# Mutating a minibinder against a TusA family sulfurtransferase

A cysteine, flanked by a methionine and a proline in a loop, marked the site on the target, a sulfurtransferase TusA family protein. Proteins of this family relay sulfur on a conserved cysteine.

Target sequence: MIDDTLDCTGLMCPMPIVKLAKKMKEMESGKVLELVADDVGSKEDVPAWCNRTGNELVDQKEEGGKFIYYVKKK

Starting sequence of the helical, 94-residue binder: SSDEERDRAFERLMRRFERVSRVFQRRLRRAERGEDDDEDDDDEDEREFRGMSLEELRRLRYRVMLELAERLIRDLGFDPEMVERWIERMRRRR

Here is the predicted structure of the unmutated complex.
């Protein structure tokens, strides 16, 4: 179940991660955010951010030149 | 309150970074295709940065990021090393 979507296509590093962090501050524990990005730096930054903050990267995939991350709020 | 004023200033700086980054990326893509960047789109972001070269946009983006760095660490809790990596990525030429 995806509880919200954050579309960061067209945004360069570090904006997808910054927007992820801001969005996570308002999300309830246990909710899942779908983050969509096309910046290659997100592949390093999203897992690193999840690890540092304790939010769970529950899945990720690549489709049509986009990187899609599913992040569960701790 | 002063917290609200700080938050609004931070949000304005974030939006400025996003706008300059969007224009920079768009023009960088045009340059990579060998297209002339004299023709600007008629949107607000392109109008704000009209007349700036690709190199001027790169420097502006970098300067705005430097202004953001402390706030990203203090207000959003980013790891200083992660922020330093972002700054270094922006300093490098393609």
């Amino acid at each position: 179940m995806i509880d919200d979507t954050l579309d960061c296509t067209g945004l360069m590093c570090p904006m997808p991660i910054v927007k992820l962090a801001k969005k996570m501050k308002e999300m309830e524990s246990g909710k899942v955010l779908e983050l969509v990005a096309d910046d290659v730096g997100s592949k390093e930054d999203v897992p690193a951010w999840c690890n540092r903050t304790g939010n769970e990267l529950v899945d990720q995939k690549e489709e049509g030149g986009k990187f899609i991350y599913y992040v569960k709020k701790k | 309150s002063s917290d609200e004023e700080r938050d609004r200033a931070f949000e304005r700086l974030m939006r400025r970074f996003e706008r300059v980054s969007r224009v920079f990326q768009r023009r960088l893509r045009r340059a990579e295709r060998g297209e002339d960047d004299d023709e600007d789109d008629d949107d607000e972001d392109e109008r704000e940065f009209r007349g700036m070269s690709l190199e001027e946009l790169r420097r502006l983006r970098y300067r705005v990021m430097l202004e953001l760095a402390e706030r990203l660490i203090r207000d959003l809790g980013f790891d200083p090393e992660m922020v330093e990596r972002w700054i270094e990525r922006m300093r490098r030429r393609r």

All structures and outcomes here were predicted by a structural model and, though plausible, were not verified by measurement. Each variant was compared with the parent sequence, the best design up to that point. Every mutation was in the binder.

## Asp18 and Lys72

The first variant had aspartate in place of Glu18 and lysine in place of Leu72. Glu18 had lain against the target's Leu11 and Met15 and formed a salt bridge with Lys19, while Leu72 had touched Val18. The modelled interface deteriorated sharply, leaving no reliable binding arrangement. A charge beside the nonpolar valine may have been costly, although the shortened acid could also have contributed.

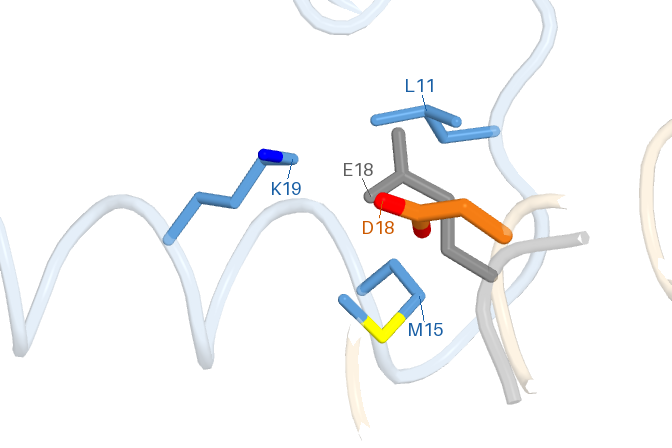
Aspartate in place of Glu18, laid onto the parent's pose near the target's Leu11, Met15 and Lys19, with the old side chain gray, the new one orange and target residues blue. The close-ups each come from a single predicted structure, whose polar contacts are dashed; a bond that most other predictions lack is treated as absent in the text.

## His17 and Met78

Histidine went in place of Phe17, which had rested on the target's Pro14 and Met15, and methionine in place of Phe78, which had met Ile17, Val18, Ala21 and Trp49. Predicted binding was much weaker, and the binder could not be placed with confidence. Either phenyl ring may have supplied nonpolar surface that its replacement could not match.

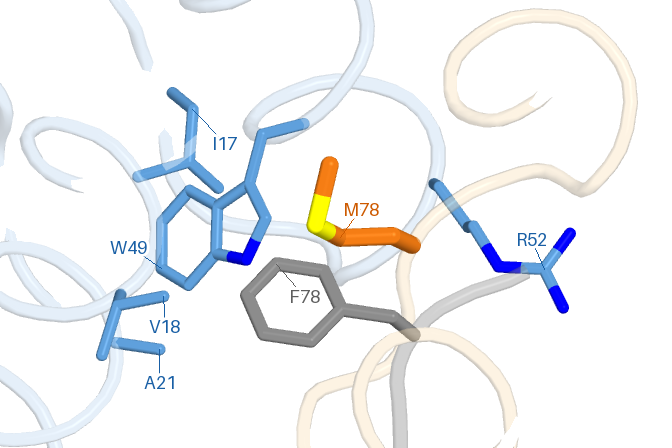
Methionine in place of Phe78, with the target's Ile17, Val18, Ala21, Trp49 and Arg52.

## Ile14, Trp72 and Tyr76

This variant carried isoleucine in place of Met14, tryptophan in place of Leu72 and tyrosine in place of Leu76. The old side chains had together covered the target's Val18 and Lys22. The modelled interface deteriorated greatly, and no trustworthy pose emerged. Two large rings and a newly branched side chain may have crowded this patch.

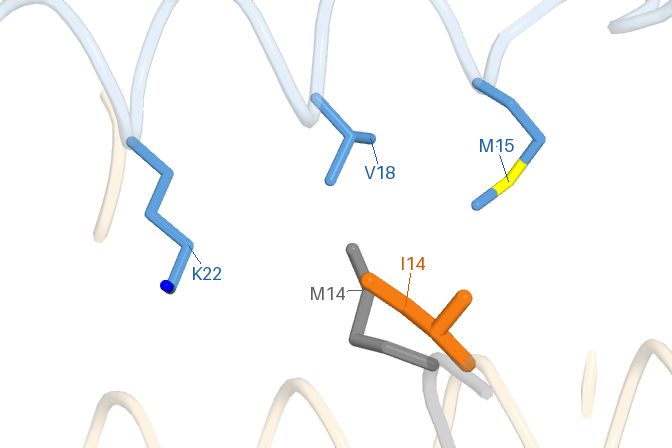
Isoleucine in place of Met14, with the target's Met15, Val18 and Lys22.

## Gly21 and Val61

Glycine was put in place of Ser21, which had only grazed the target's Met12, and valine in place of Arg61, which had lain against Met12 and hydrogen-bonded to the Cys13 backbone. The modelled interface improved, and both mutations were kept.

Val61 retained the Met12 contact without the hydrogen bond, and Gly21 still just brushed Met12. The binder's Phe17 now reached the target's Met12 and Cys13, and its Arg29 paired with Asp38. Smaller side chains perhaps let the loop settle closer, though neither mutation was tested alone.

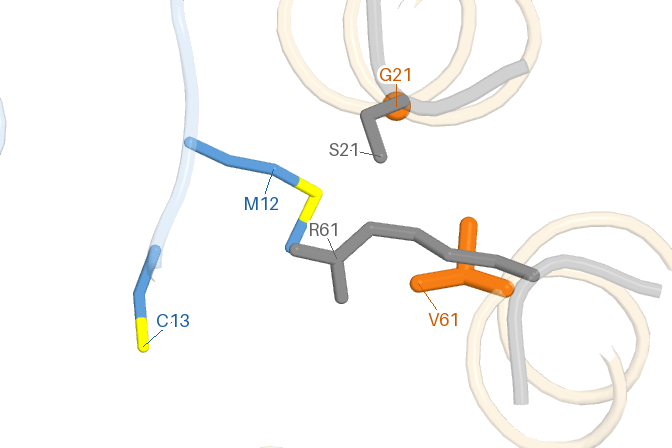
Valine in place of Arg61 and glycine in place of Ser21, with the target's Met12 and Cys13.

## Glu7 and Glu82

Next came glutamate in place of both Asp7, which had no lasting target contact, and Met82, which had touched the target's Asp45 and Trp49. Predicted binding was weaker. Glu7 formed a salt bridge with the target's Lys22 and Glu82 with Arg52, but the binder's Asp79 and Glu81 lost theirs to Arg52. Position 82 seemed to have given up useful packing merely to displace existing charge pairs.

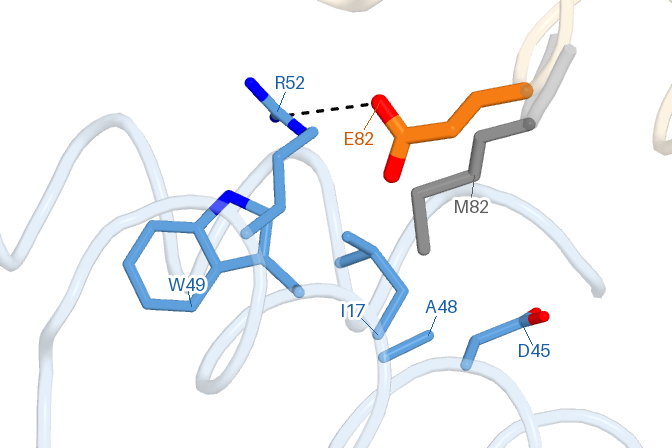
Glutamate in place of Met82, with the target's Ile17, Asp45, Ala48, Trp49 and Arg52.

## His11 and Ser89

Histidine in place of Glu11 was combined with serine in place of Arg89. Glu11 had paired with the target's Lys22, and Arg89 with Glu44 and Asp45 while touching Cys13. The modelled interface deteriorated. His11 leaned on Lys22 without a salt bridge, Ser89 made no persistent contact, and the binder's Met82 left the target's Trp49. Lost charge pairing at either position was a plausible cause.

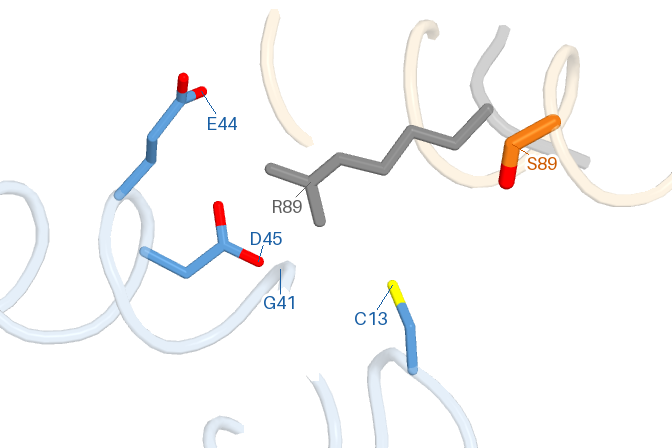
Serine in place of Arg89, with the target's Cys13, Gly41, Glu44 and Asp45.

## Asp18 and Glu29

Aspartate in place of Glu18 returned, now with glutamate in place of Arg29. Glu18 had contacted the target's Leu11 and Lys19, and Arg29 had paired with Asp38. Predicted binding was weaker than the parent's.

Asp18 preserved its predecessor's contacts and added the target's Met15, whereas Glu29 lost touch with the target and the binder's Arg89 parted from Glu44. The charge reversal near Asp38 was the likelier cause. The retained pose also pointed to Lys72 as the main liability in the first variant.

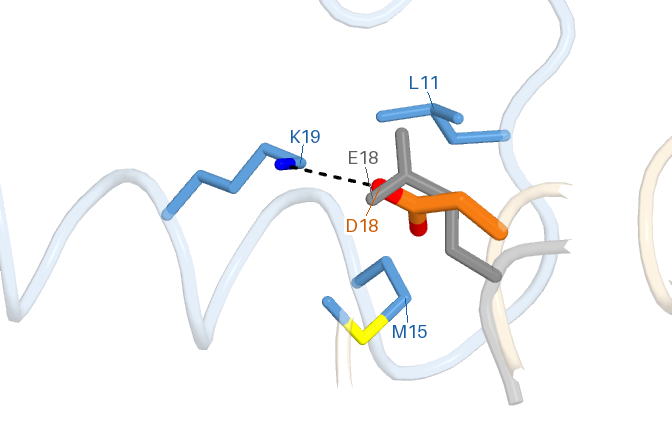
Aspartate in place of Glu18, with the target's Leu11, Met15 and Lys19.

## Ile18, Phe82 and Met89

This variant had isoleucine in place of Glu18, phenylalanine in place of Met82 and methionine in place of Arg89. Glu18 had paired with the target's Lys19, Met82 had touched Asp45 and Trp49, and Arg89 had bridged Glu44 and Asp45. Predicted binding became far weaker, with no dependable placement. Nonpolar replacements could not form salt bridges and may have left target charges covered but unpaired.

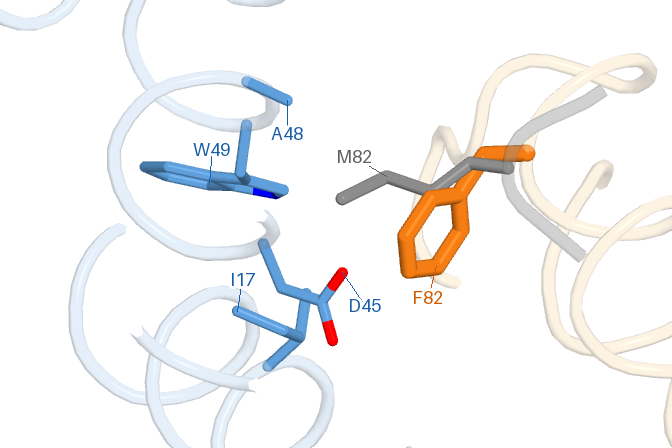
Phenylalanine in place of Met82, with the target's Ile17, Asp45, Ala48 and Trp49.

## Arg5, Arg25 and Arg67

Arginine was introduced in place of Glu5, Gln25 and Glu67. Only Gln25 had steadily touched the target, at Met12. Predicted binding was stronger, and all three mutations entered the parent sequence.

Arg25 lay along the target's Gly10, Leu11 and Met12, hydrogen-bonded to the backbone of the first two, and formed a salt bridge with Asp38. Its long chain and charged tip appeared to suit both backbone carbonyls and acid. Arg5 and Arg67 stayed clear of the target, but an indirect contribution could not be excluded.

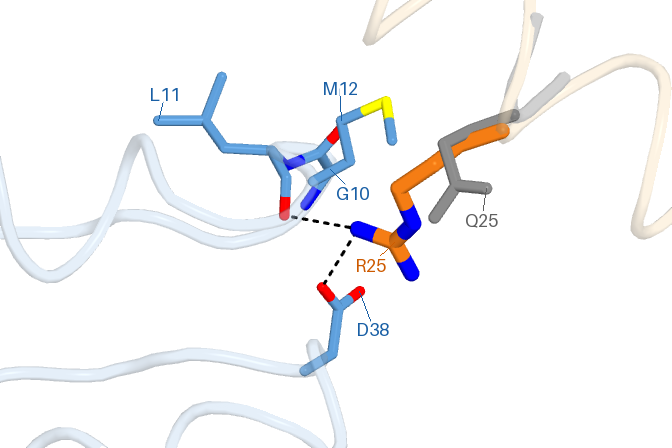
Arginine in place of Gln25, with the target's Gly10, Leu11, Met12 and Asp38.

## Tyr17

Tyrosine was tested alone in place of Phe17, which had spanned the target's Met12, Cys13, Pro14 and Met15. The modelled interface was about as good as before, and the parent was retained. Tyr17 hydrogen-bonded to the Cys13 backbone but lost Met12, and the binder's Arg29 left the target's Asp38. Gains and losses apparently cancelled.

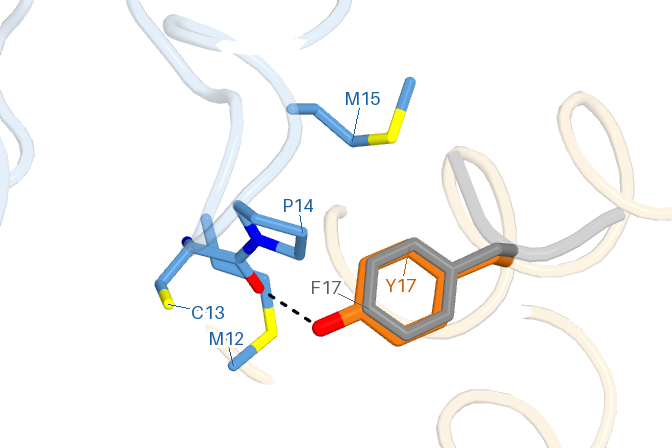
Tyrosine in place of Phe17, with the target's Met12, Cys13, Pro14 and Met15.

## Tyr29, Asp78 and Lys85

Here tyrosine stood in place of Arg29, aspartate in place of Phe78 and lysine in place of Arg85. Arg29 had engaged the target's Asp38, Phe78 had covered the patch around Ile17 and Trp49, and Arg85 had paired with Glu44 while lying near the like-charged Arg52. The modelled interface deteriorated severely, and the pose became uncertain. An acid facing the nonpolar patch was the leading suspect among the three.

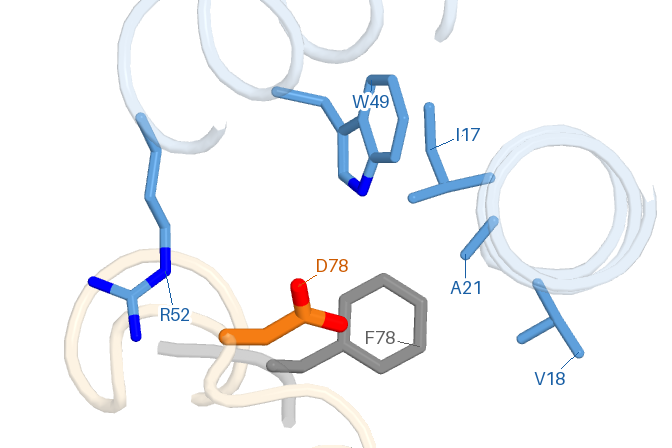
Aspartate in place of Phe78, with the target's Ile17, Val18, Ala21, Trp49 and Arg52.

## Glu25, Phe82 and Arg90

Glutamate in place of Arg25 accompanied phenylalanine in place of Met82 and arginine in place of Met90. Arg25 had held the target's loop and Asp38, Met82 had touched Asp45, Ala48 and Trp49, and Met90 had met Cys13 and Pro14. The variant's predicted binding was weaker.

Glu25 kept only Met12, Phe82 lost Asp45, and Arg90 shifted to Met12. The binder's Arg29 also released the target's Asp38. Charge reversal at position 25 probably mattered, although it was not isolated.

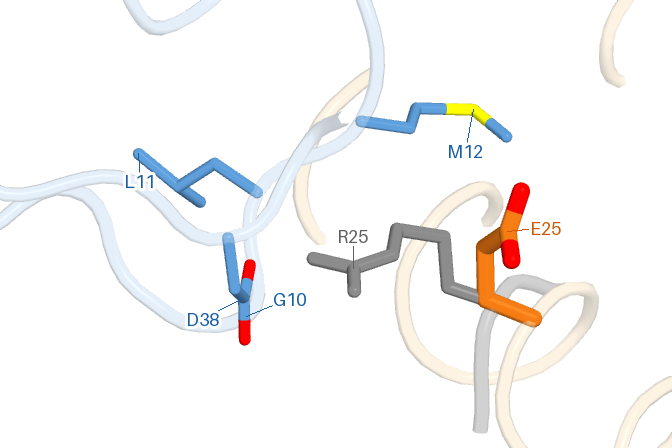
Glutamate in place of Arg25, with the target's Gly10, Leu11, Met12 and Asp38.

## Tyr17, Gly24 and Asn25

Tyrosine in place of Phe17 was joined by glycine in place of Phe24 and asparagine in place of Arg25. All three old residues had touched the target's Met12, with Arg25 also gripping the loop backbone and Asp38. The modelled interface deteriorated. Tyr17 again hydrogen-bonded to the target's Cys13, but Gly24 made no stable contact and Asn25 only skimmed Gly10 and Met12. Since tyrosine alone had been neutral, the shortened side chains were probably responsible.

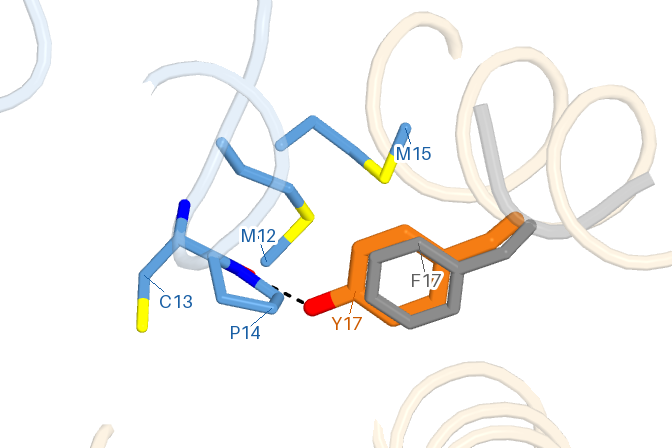
Tyrosine in place of Phe17, with the target's Met12, Cys13, Pro14 and Met15.

## Lys72 and Asp81

Lysine in place of Leu72 was paired with aspartate in place of Glu81. Leu72 had rested on the target's Val18, while Glu81 had scarcely reached Arg52. Predicted binding was very much weaker, and no convincing pose remained. Every variant replacing Leu72, whether with lysine or tryptophan, had now lost its pose, suggesting a need for a modestly sized nonpolar residue, though other mutations were always present.

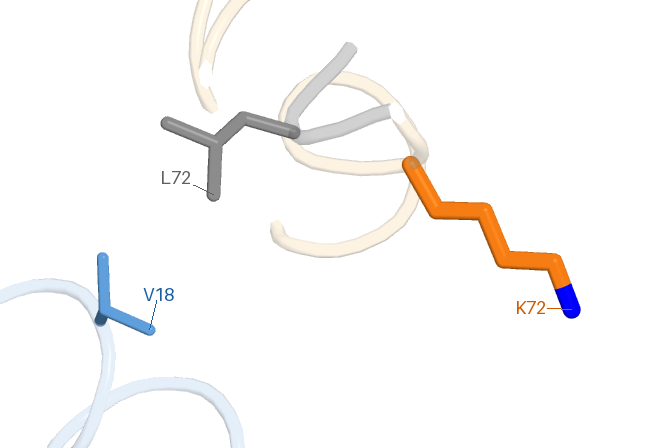
Lysine in place of Leu72, with the target's Val18.

## Leu64

Leucine went in place of Val64, which had no regular target contact. Predicted binding was essentially unchanged, so the parent stood. Leu64 also stayed off the target, consistent with a tolerant position, although the binder's Phe17 slipped from the target's Met12.

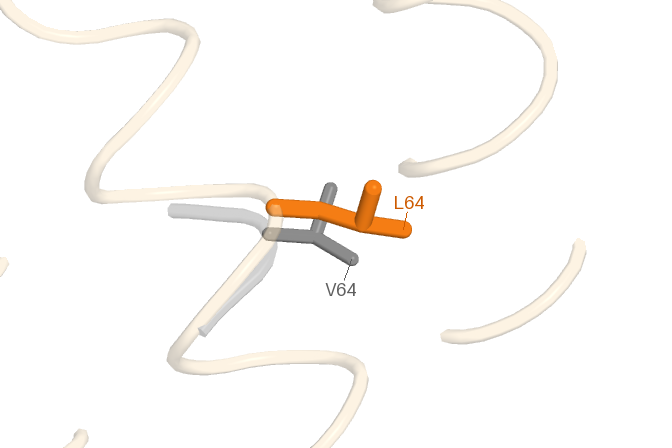
Leucine in place of Val64, with no target residue close enough to be drawn.

## Ile90

Isoleucine was placed alone in place of Met90, which had packed against the target's Cys13 and Pro14. The modelled interface improved, and the mutation was kept. Ile90 only lightly touched the target's Met12, Cys13 and Pro14, and the binder's Arg29 lost its hydrogen bond to the Asp38 backbone. These contacts did not explain the gain.

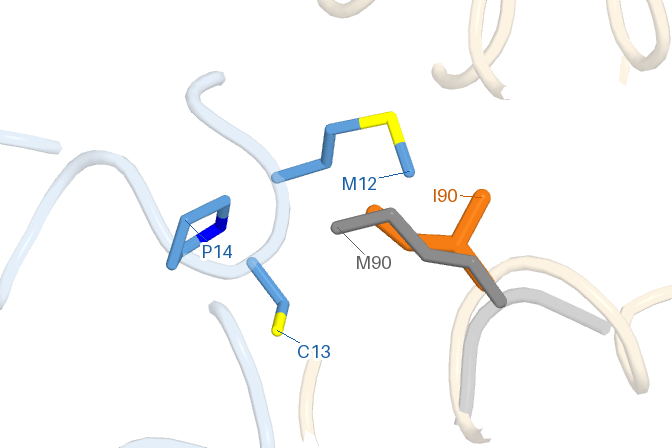
Isoleucine in place of Met90, with the target's Met12, Cys13 and Pro14.

## The final design

The best design carried Arg5, Gly21, Arg25, Val61, Arg67 and Ile90. Its interface was modelled with confidence, and its predicted binding was far stronger than the starting design's.

Final sequence: SSDERRDRAFERLMRRFERVGRVFRRRLRRAERGEDDDEDDDDEDEREFRGMSLEELRRLVYRVMLRLAERLIRDLGFDPEMVERWIERIRRRR

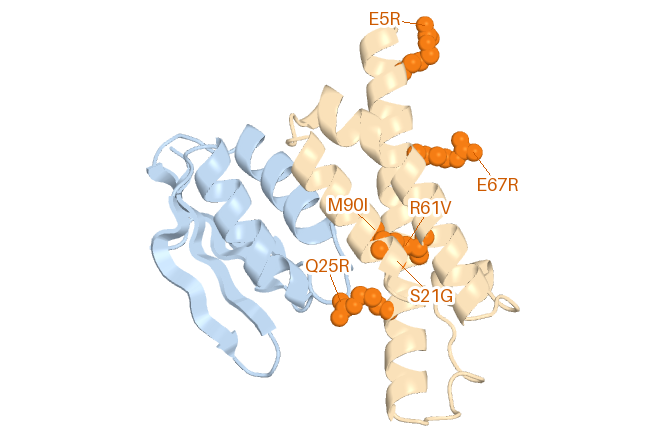
The whole final complex, with the target pale blue, the binder pale orange and side chains that differ from the start as orange spheres.

## What the predictions favored

The predictions favored nonpolar cover for the target's stretch from Met12 to Met15: a ring at binder position 17, where phenylalanine and tyrosine performed alike, supported by Phe24, Val61, Met65 and Trp86. Tryptophan, never varied, also hydrogen-bonded to the target's Asp45. Isoleucine was preferred to methionine at position 90. On the target's helices, the favored designs kept the binder's Leu72 against Val18, Phe78 against Ile17, Val18, Ala21 and Trp49, and Met82 against Trp49.

Around this core, the predictions favored complementary charges. The binder's Arg25 and Arg29 faced the target's Asp38, with Arg25 also bonding to the loop backbone, and Arg89 faced Glu44 and Asp45. The binder's Glu11, Glu18 and Asp79 met the target's Lys22, Lys19 and Arg52, respectively.

The changes to avoid, inferred largely from combined mutations, were charges at positions 72, 78 and 82, bulky rings around the target's Val18, acids facing Asp38, and shortening of Phe24, Arg25 or Arg89. Extra salt bridges did not improve predicted binding when they came at the expense of packing.